The starting design is an 89-residue minibinder against a response regulatory domain-containing protein from Bacteroidota.

Target sequence: MKIEDRNKEGLSILLVEDNFLNQKITTYNLRKYNHKVSIANNGLEAVNLFKEKKFDLILMDIMMPVMDGLEATREIRKIQKTDKLNEYTSIIAVTANTLDNDREKCLSWGMDEFIAKPFDMNQLNEILMNLKIV

Starting binder: DREELRRFLAENFELALERSKEVVEQYGGDGYEYFLFNENANLVAMAKTLEDIRRAIEQYPPGSRFWLFLKPVDDEEERRRFRRFLESL

Predicted starting complex, target first:
Amino acid sequence: MKIEDRNKEGLSILLVEDNFLNQKITTYNLRKYNHKVSIANNGLEAVNLFKEKKFDLILMDIMMPVMDGLEATREIRKIQKTDKLNEYTSIIAVTANTLDNDREKCLSWGMDEFIAKPFDMNQLNEILMNLKIV
Amino acid sequence: DREELRRFLAENFELALERSKEVVEQYGGDGYEYFLFNENANLVAMAKTLEDIRRAIEQYPPGSRFWLFLKPVDDEEERRRFRRFLESL
């Protein structure tokens, strides 16, 4: 582990992912950068956790079956708008790498960026730097 | 340059080797036999079969580099394999 990674205070991250193996893998990698990870198995759990805890970042899988990530994003943005205007949670869509216009769709639904599966921490960290939350 | 690449690969290989022992301890009891790391020492896949490893690798651009560890992880053997790999560069 690089010294800079060890000494840097991590983000509070909500990982919204329905695949348990992917939850384990992504959590393991995020924790190597000192991030604190909370897990929601679907969009409904994500919305409920967002009401209870403050998060710096949400990694939102947009292909989930119960309450898909796009609907969850919409609900979270409603909560932010009505409850608190001074704190902002970044939402990164985690998506299958399919169409060129997927980014525009995600942004139109209130997400801040997207990242295609599979991704590594260098790709994620680059996005975090561009969003200025690290 | 070539010396910078070798240093990058060596640092990240040692980190991946260390991490492979962690994940084997954490997840090896769940039937996972193969643990795949990318060249930045991020965990990419845990699998019970080589076919699943092949599928995970296929998600990446051609020419991408990975380290595959099998439980149990043998430090000396893995370092010998890495040294031979570096010599091929």
């Amino acid at each position: 582990m690089k010294i800079e990674d060890r000494n840097k205070e991590g983000l509070s991250i909500l990982l919204v992912e329905d695949n348990f193996l992917n939850q384990k893998i992504t959590t393991y990698n995020l924790r190597k950068y000192n991030h604190k990870v909370s897990i929601a198995n679907n969009g409904l759990e994500a919305v409920n956790l967002f009401k209870e805890k403050k998060f710096d970042l949400i990694l939102m899988d947009i292909m989930m079956p119960v309450m898909d990530g796009l609907e969850a994003t919409r609900e979270i943005r409603k909560i932010q708008k009505t409850d608190k205007l001074n704190e902002y949670t970044s939402i990164i869509a985690v998506t299958a790498n399919t169409l060129d216009n997927d980014r525009e769709k995600c942004l139109s639904w209130g997400m801040d960026e997207f990242i295609a599966k599979p991704f590594d921490m260098n790709q994620l960290n680059e996005i975090l730097m561009n969003l200025k939350i690290v | 340059d070539r010396e910078e690449l070798r240093r990058f690969l060596a640092e990240n290989f040692e980190l991946a080797l260390e991490r492979s022992k962690e994940v084997v301890e954490q997840y090896g009891g769940d039937g996972y036999e193969y643990f795949l790391f990318n060249e930045n020492a991020n965990l990419v896949a845990m699998a019970k079969t080589l076919e699943d490893i092949r599928r995970a690798i296929e998600q990446y651009p051609p020419g991408s580099r990975f380290w595959l560890f099998l439980k149990p992880v043998d430090d000396e053997e893995e370092r010998r394999r890495f040294r031979r790999f570096l010599e091929s560069l």

The binder lays its first helix against K24, Y28 and K32 on a helix of the target. Binder L43 and M46 cover the neighbouring hydrophobic surface around target L21 and I25, a loop of asparagines reaches target D120, M121 and N122, and binder Q59 and Y60 rest on target P118. All structures and binding effects here are computed predictions, so please don't take them as experimental results.

## Trial 1: E22F

Binder E22, in helix 1, hydrogen-bonds to target Y28 and forms a salt bridge with target K32. Swapping it for phenylalanine is predicted to be very harmful, and no reliable pose emerges. A phenyl ring can make neither polar interaction, which is the likely problem.

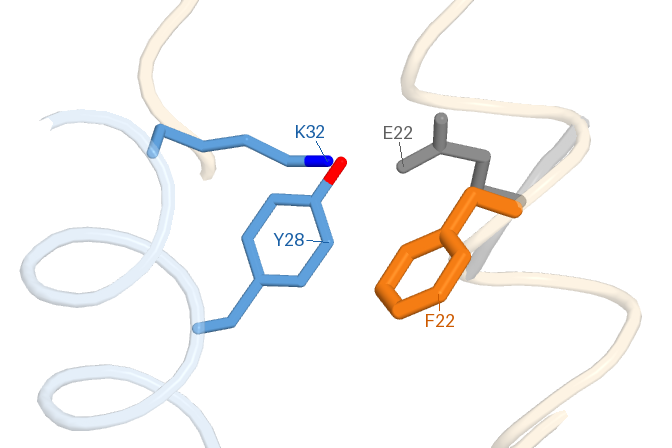
E22F laid onto the earlier pose, with the old side chain gray, the new one orange and target Y28 and K32 blue. Here and below, any dashes link polar atoms that lie close in one sampled model; the description keeps to bonds found in a majority of the models.

## Trial 2: V44A

V44, on binder strand 2, only grazes target I25. Trimming it to alanine is predicted to be helpful, and V44A enters the working design. A44 still grazes I25, while binder R19 loses its packing on target Y28 and binder D30 its salt bridge with target K24. These contacts don't explain the gain, though a smaller residue might let its neighbours settle better.

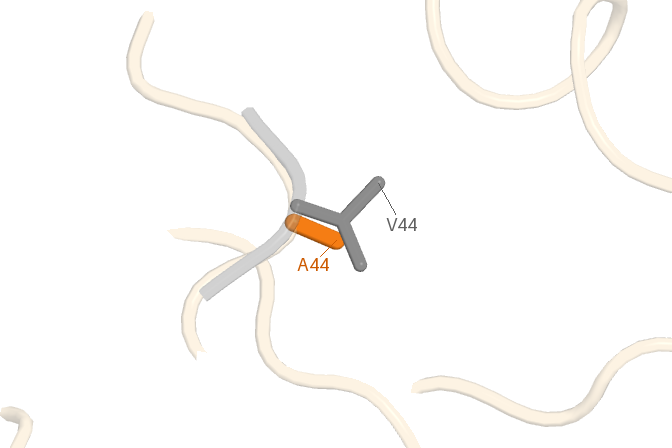
V44A, with no target residue near enough to draw.

## Trial 3: Q59K

Lysine replaces binder Q59, which packs against target P118 from helix 2. The mutation is predicted to be strongly harmful, leaving the binder's placement uncertain. A positive charge may be poorly tolerated against the nonpolar proline ring.

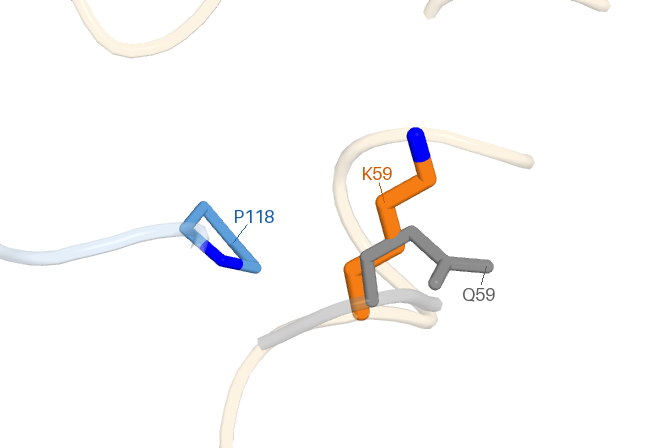
Q59K overlaid on the earlier pose, beside target P118.

## Trial 4: F37H

F37 sits on binder strand 1 and has no steady contact with the target. Histidine here is predicted to be very harmful, with no convincing complex. Possibly the hydrophobic ring supports the binder's own fold in a way the more polar histidine cannot.

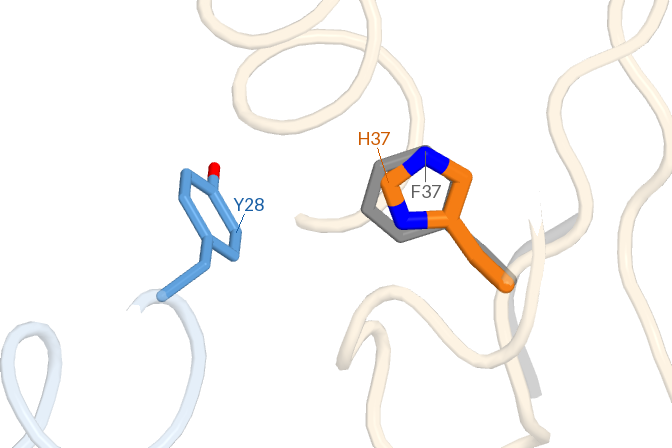
F37H on the earlier pose, with target Y28.

## Trial 5: Y27H

Binder Y27, in helix 1, lies against target K24. Changing it to histidine is predicted to do considerable harm, and the binder has no dependable pose. The larger six-membered ring probably covers the lysine's hydrocarbon stem better.

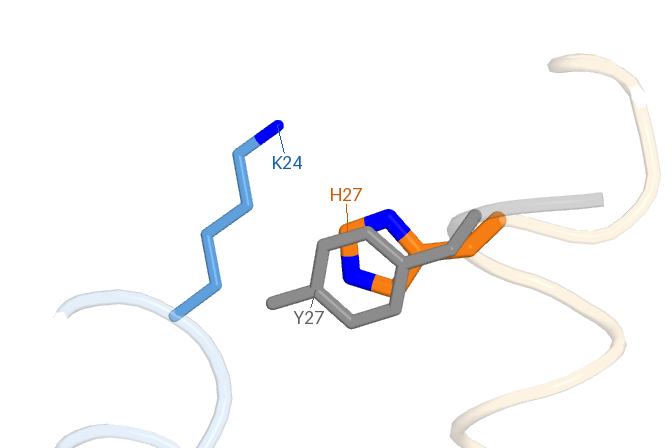
Y27H placed on the earlier pose, next to target K24.

## Trial 6: R19Y and F35L

This trial changes binder R19, which packs against target K32 from helix 1, and F35, a strand 1 residue without steady target contact. The pair is predicted to be very harmful. No trustworthy pose results, and the cause could be altered contact at 19, disturbed internal packing at 35, or both.

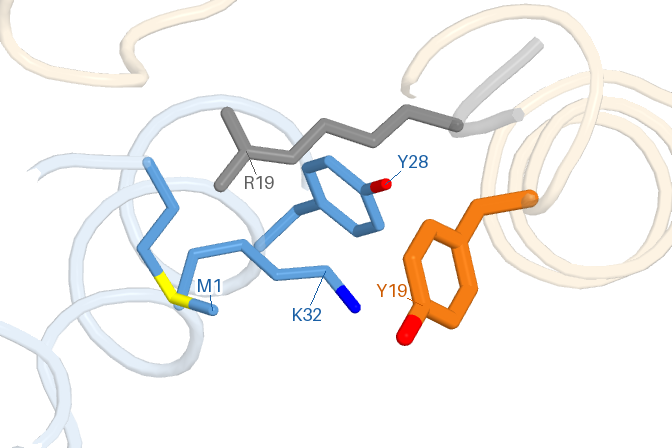
R19Y on the earlier pose, with target M1, Y28 and K32.

## Trial 7: E22N

Asparagine takes the place of binder E22, the partner of target Y28 and K32. This is predicted to be severely harmful, with no clear docking arrangement. Together with E22F, it suggests that polarity alone is insufficient and that glutamate's charge, reach or both matter.

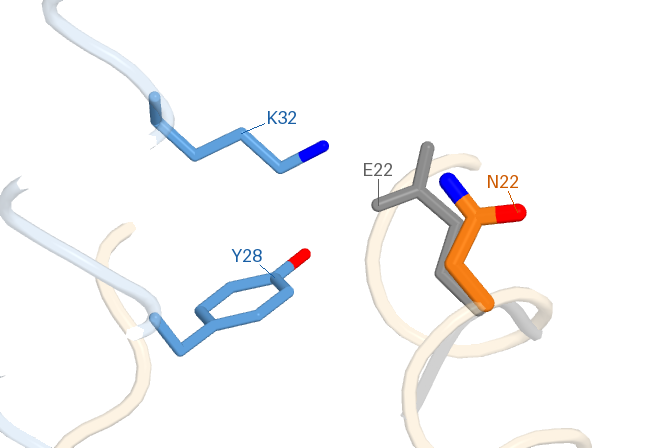
E22N overlaid on the earlier pose, facing target Y28 and K32.

## Trial 8: N38E

Binder loop residue N38 hydrogen-bonds to target D120. Glutamate in its place is predicted to be very harmful, and the complex becomes uncertain. The mutation removes a side-chain hydrogen-bond donor and puts one carboxylate near another, so repulsion is a plausible cause.

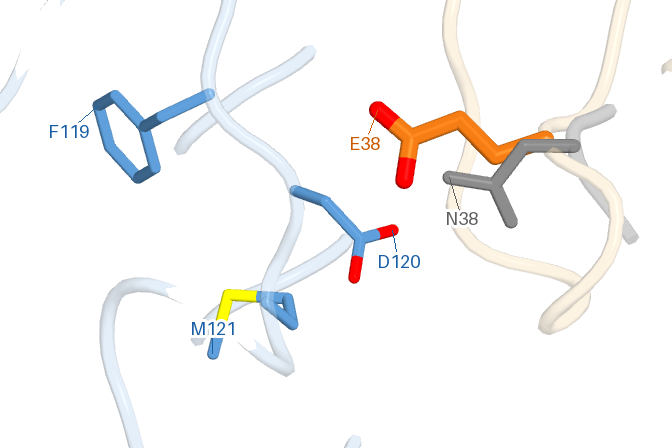
N38E on the earlier pose, near target F119, D120 and M121.

## Trial 9: L15A and N42Q

Binder L15, in helix 1, makes no steady target contact, while loop residue N42 packs against target M121. Mutating them to alanine and glutamine is predicted to be harmful. Q42 keeps that packing and adds a hydrogen bond to the M121 backbone, but binder N38 and N40 lose their bonds to target D120, and binder R19 approaches the like charge of target K32. The rearrangement may cost more than it returns, though neither mutation can be blamed alone.

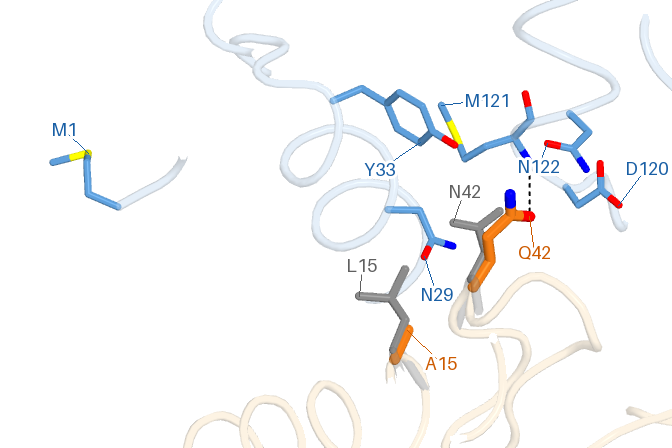
N42Q and L15A, with target residues including N29, D120, M121 and N122.

## Trial 10: V23I

V23 presses on target Y28 from binder helix 1. Lengthening it to isoleucine is predicted to be harmful. I23 still meets Y28, and binder N42 gains a hydrogen bond to target D120, so the contacts offer no clear reason. The spot may simply suit valine's size.

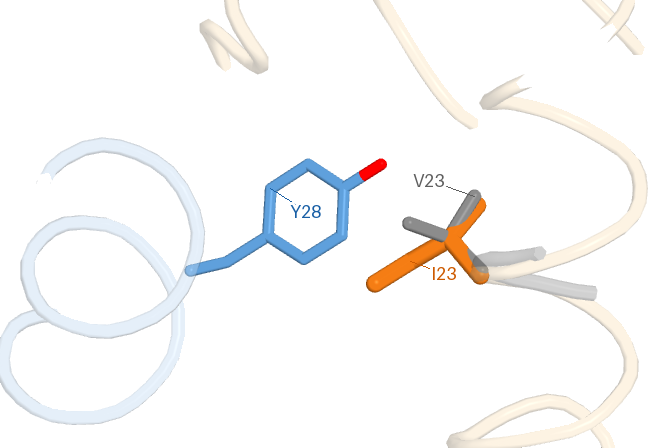
V23I against target Y28.

## Trial 11: L43I

Binder loop residue L43 packs against target I25 and Y28, and its backbone hydrogen-bonds to target N29. Its isomer isoleucine is predicted to be very harmful. All those contacts survive. Elsewhere, binder D30 regains its salt bridge to target K24, binder N42 touches target N29, and binder R19 nears the positive target K32. Branching closer to the backbone may spoil the fit in a way that an inventory of contacts misses.

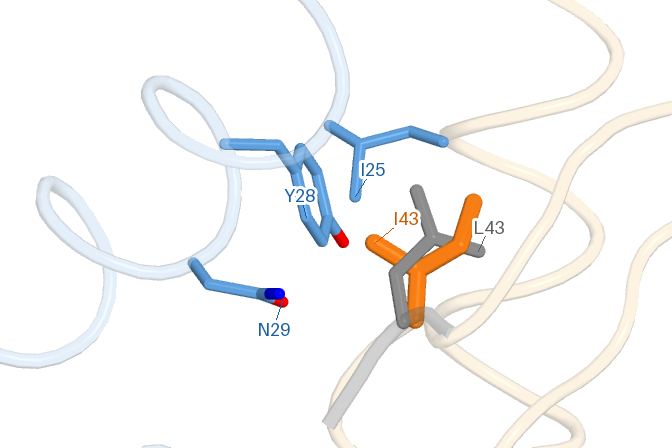
L43I among target I25, Y28 and N29.

## Trial 12: L43Y

The same leucine, seated on target I25 and Y28, now becomes tyrosine. Again the mutation is predicted to be highly harmful, this time without a reliable pose. With both an isomer and a larger aromatic faring badly, the site appears to select for leucine's shape.

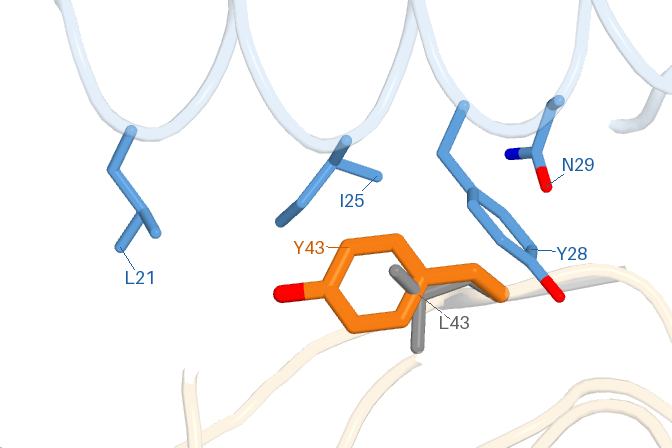
L43Y on the earlier pose, with target L21, I25, Y28 and N29.

## Trial 13: E22A and M46V

Binder E22 pairs with target Y28 and K32, and M46, on strand 2, spans target L21, K24 and I25. Shortening both is predicted to be very harmful and leaves no well-defined complex. Earlier results suggest that losing E22 could be enough, so this says little about valine at 46.

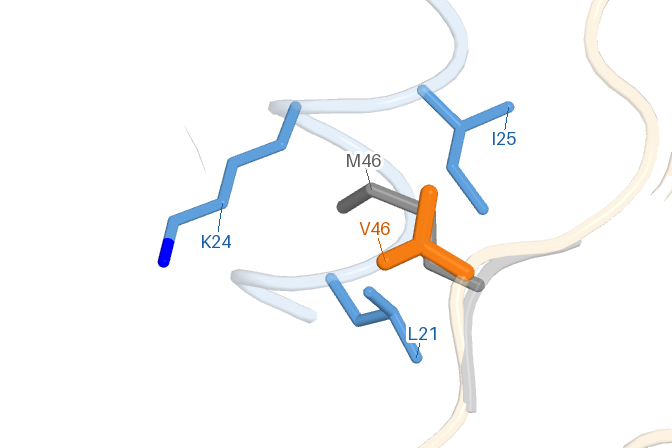
M46V overlaid on the earlier pose, by target L21, K24 and I25.

## Trial 14: L15F

Phenylalanine replaces binder L15, which has no regular partner on the target. The prediction is that this is harmful. F15 just brushes target R6, binder D30 and N42 gain polar contacts with target K24 and D120 respectively, and binder R19 sits close to target K32. That like-charge pairing may contribute, but the contacts don't settle it.

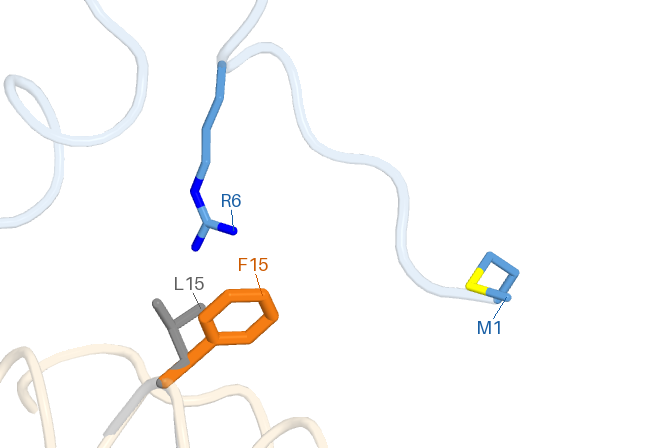
L15F near target M1 and R6.

## Trial 15: M46K

Binder M46, lying across target L21, K24 and I25, becomes lysine. The effect is predicted to be very harmful, and the binder cannot be placed with confidence. Lysine has a similar reach, but probably brings an unwelcome charge onto a greasy patch beside another lysine.

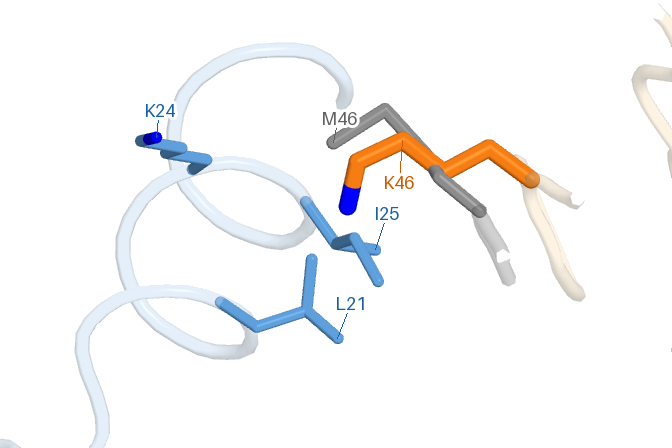
M46K on the earlier pose, with target L21, K24 and I25.

## Trial 16: Y27F and N40S

Binder Y27 rests on target K24, and loop residue N40 hydrogen-bonds to target D120 and N122. Together, Y27F and N40S are predicted to be helpful, and both join the working design. F27 keeps the packing on K24, while S40 bonds only to N122. The tyrosine hydroxyl and the bond from position 40 to D120 thus look dispensable, but the contacts don't explain the gain, and neither mutation can take sole credit.

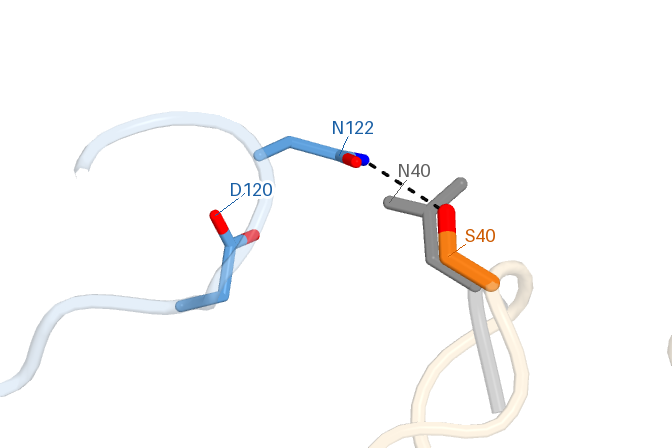
N40S beside target D120 and N122.

## Trial 17: R81A

R81, in binder helix 3, has no steady contact with the target. Cutting it back to alanine is predicted to be harmful. A81 makes no such contact either, so any effect is presumably indirect, perhaps through the binder's fold or overall charge.

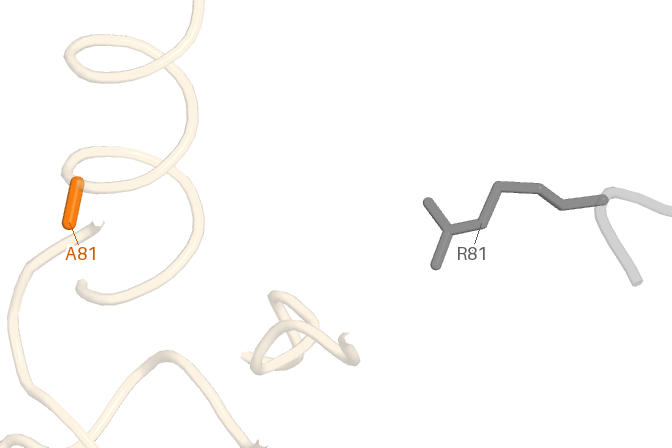
R81A with the old binder laid onto the new pose and no target residue close enough to draw.

## What the target wants

The best design overall carries Y27F, N40S and V44A. It is predicted to be far better than the start, with a confidently modelled interface.

Final binder: DREELRRFLAENFELALERSKEVVEQFGGDGYEYFLFNESANLAAMAKTLEDIRRAIEQYPPGSRFWLFLKPVDDEEERRRFRRFLESL

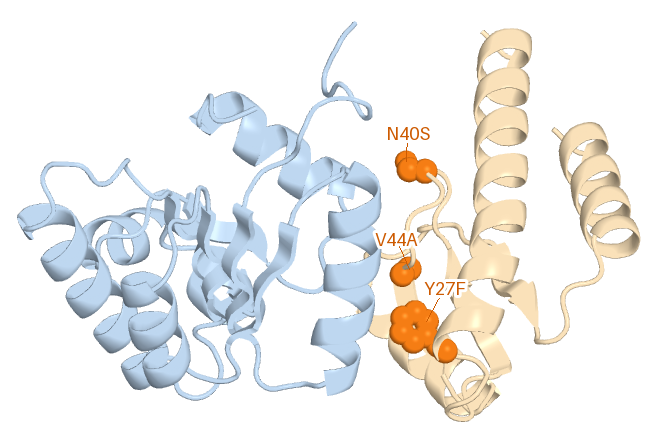
The final complex, with the target pale blue, the binder pale orange and the mutated side chains as orange spheres.

The predictions favor closely fitted nonpolar side chains over target L21, I25 and Y28: leucine at binder position 43, methionine at 46 and valine at 23, with binder Y32 also covering target L21. Beside that patch they favor glutamate at 22, to engage target Y28 and K32, and phenylalanine or tyrosine over histidine at 27, against target K24. Alanine is preferred to valine at 44.

Around target P118 to N122, the favored binder residues are uncharged: Q59 and Y60 on the proline, and N38, S40 and N42 in the loop, with serine tested only alongside F27.

The predictions argue against lysine at binder positions 46 or 59, glutamate at 38, and reshaping L43. They also favor keeping binder L15, F37 and R81, although none steadily touches the target. Extra contacts are a poor guide here, since several harmful variants gain them and both helpful steps give some up.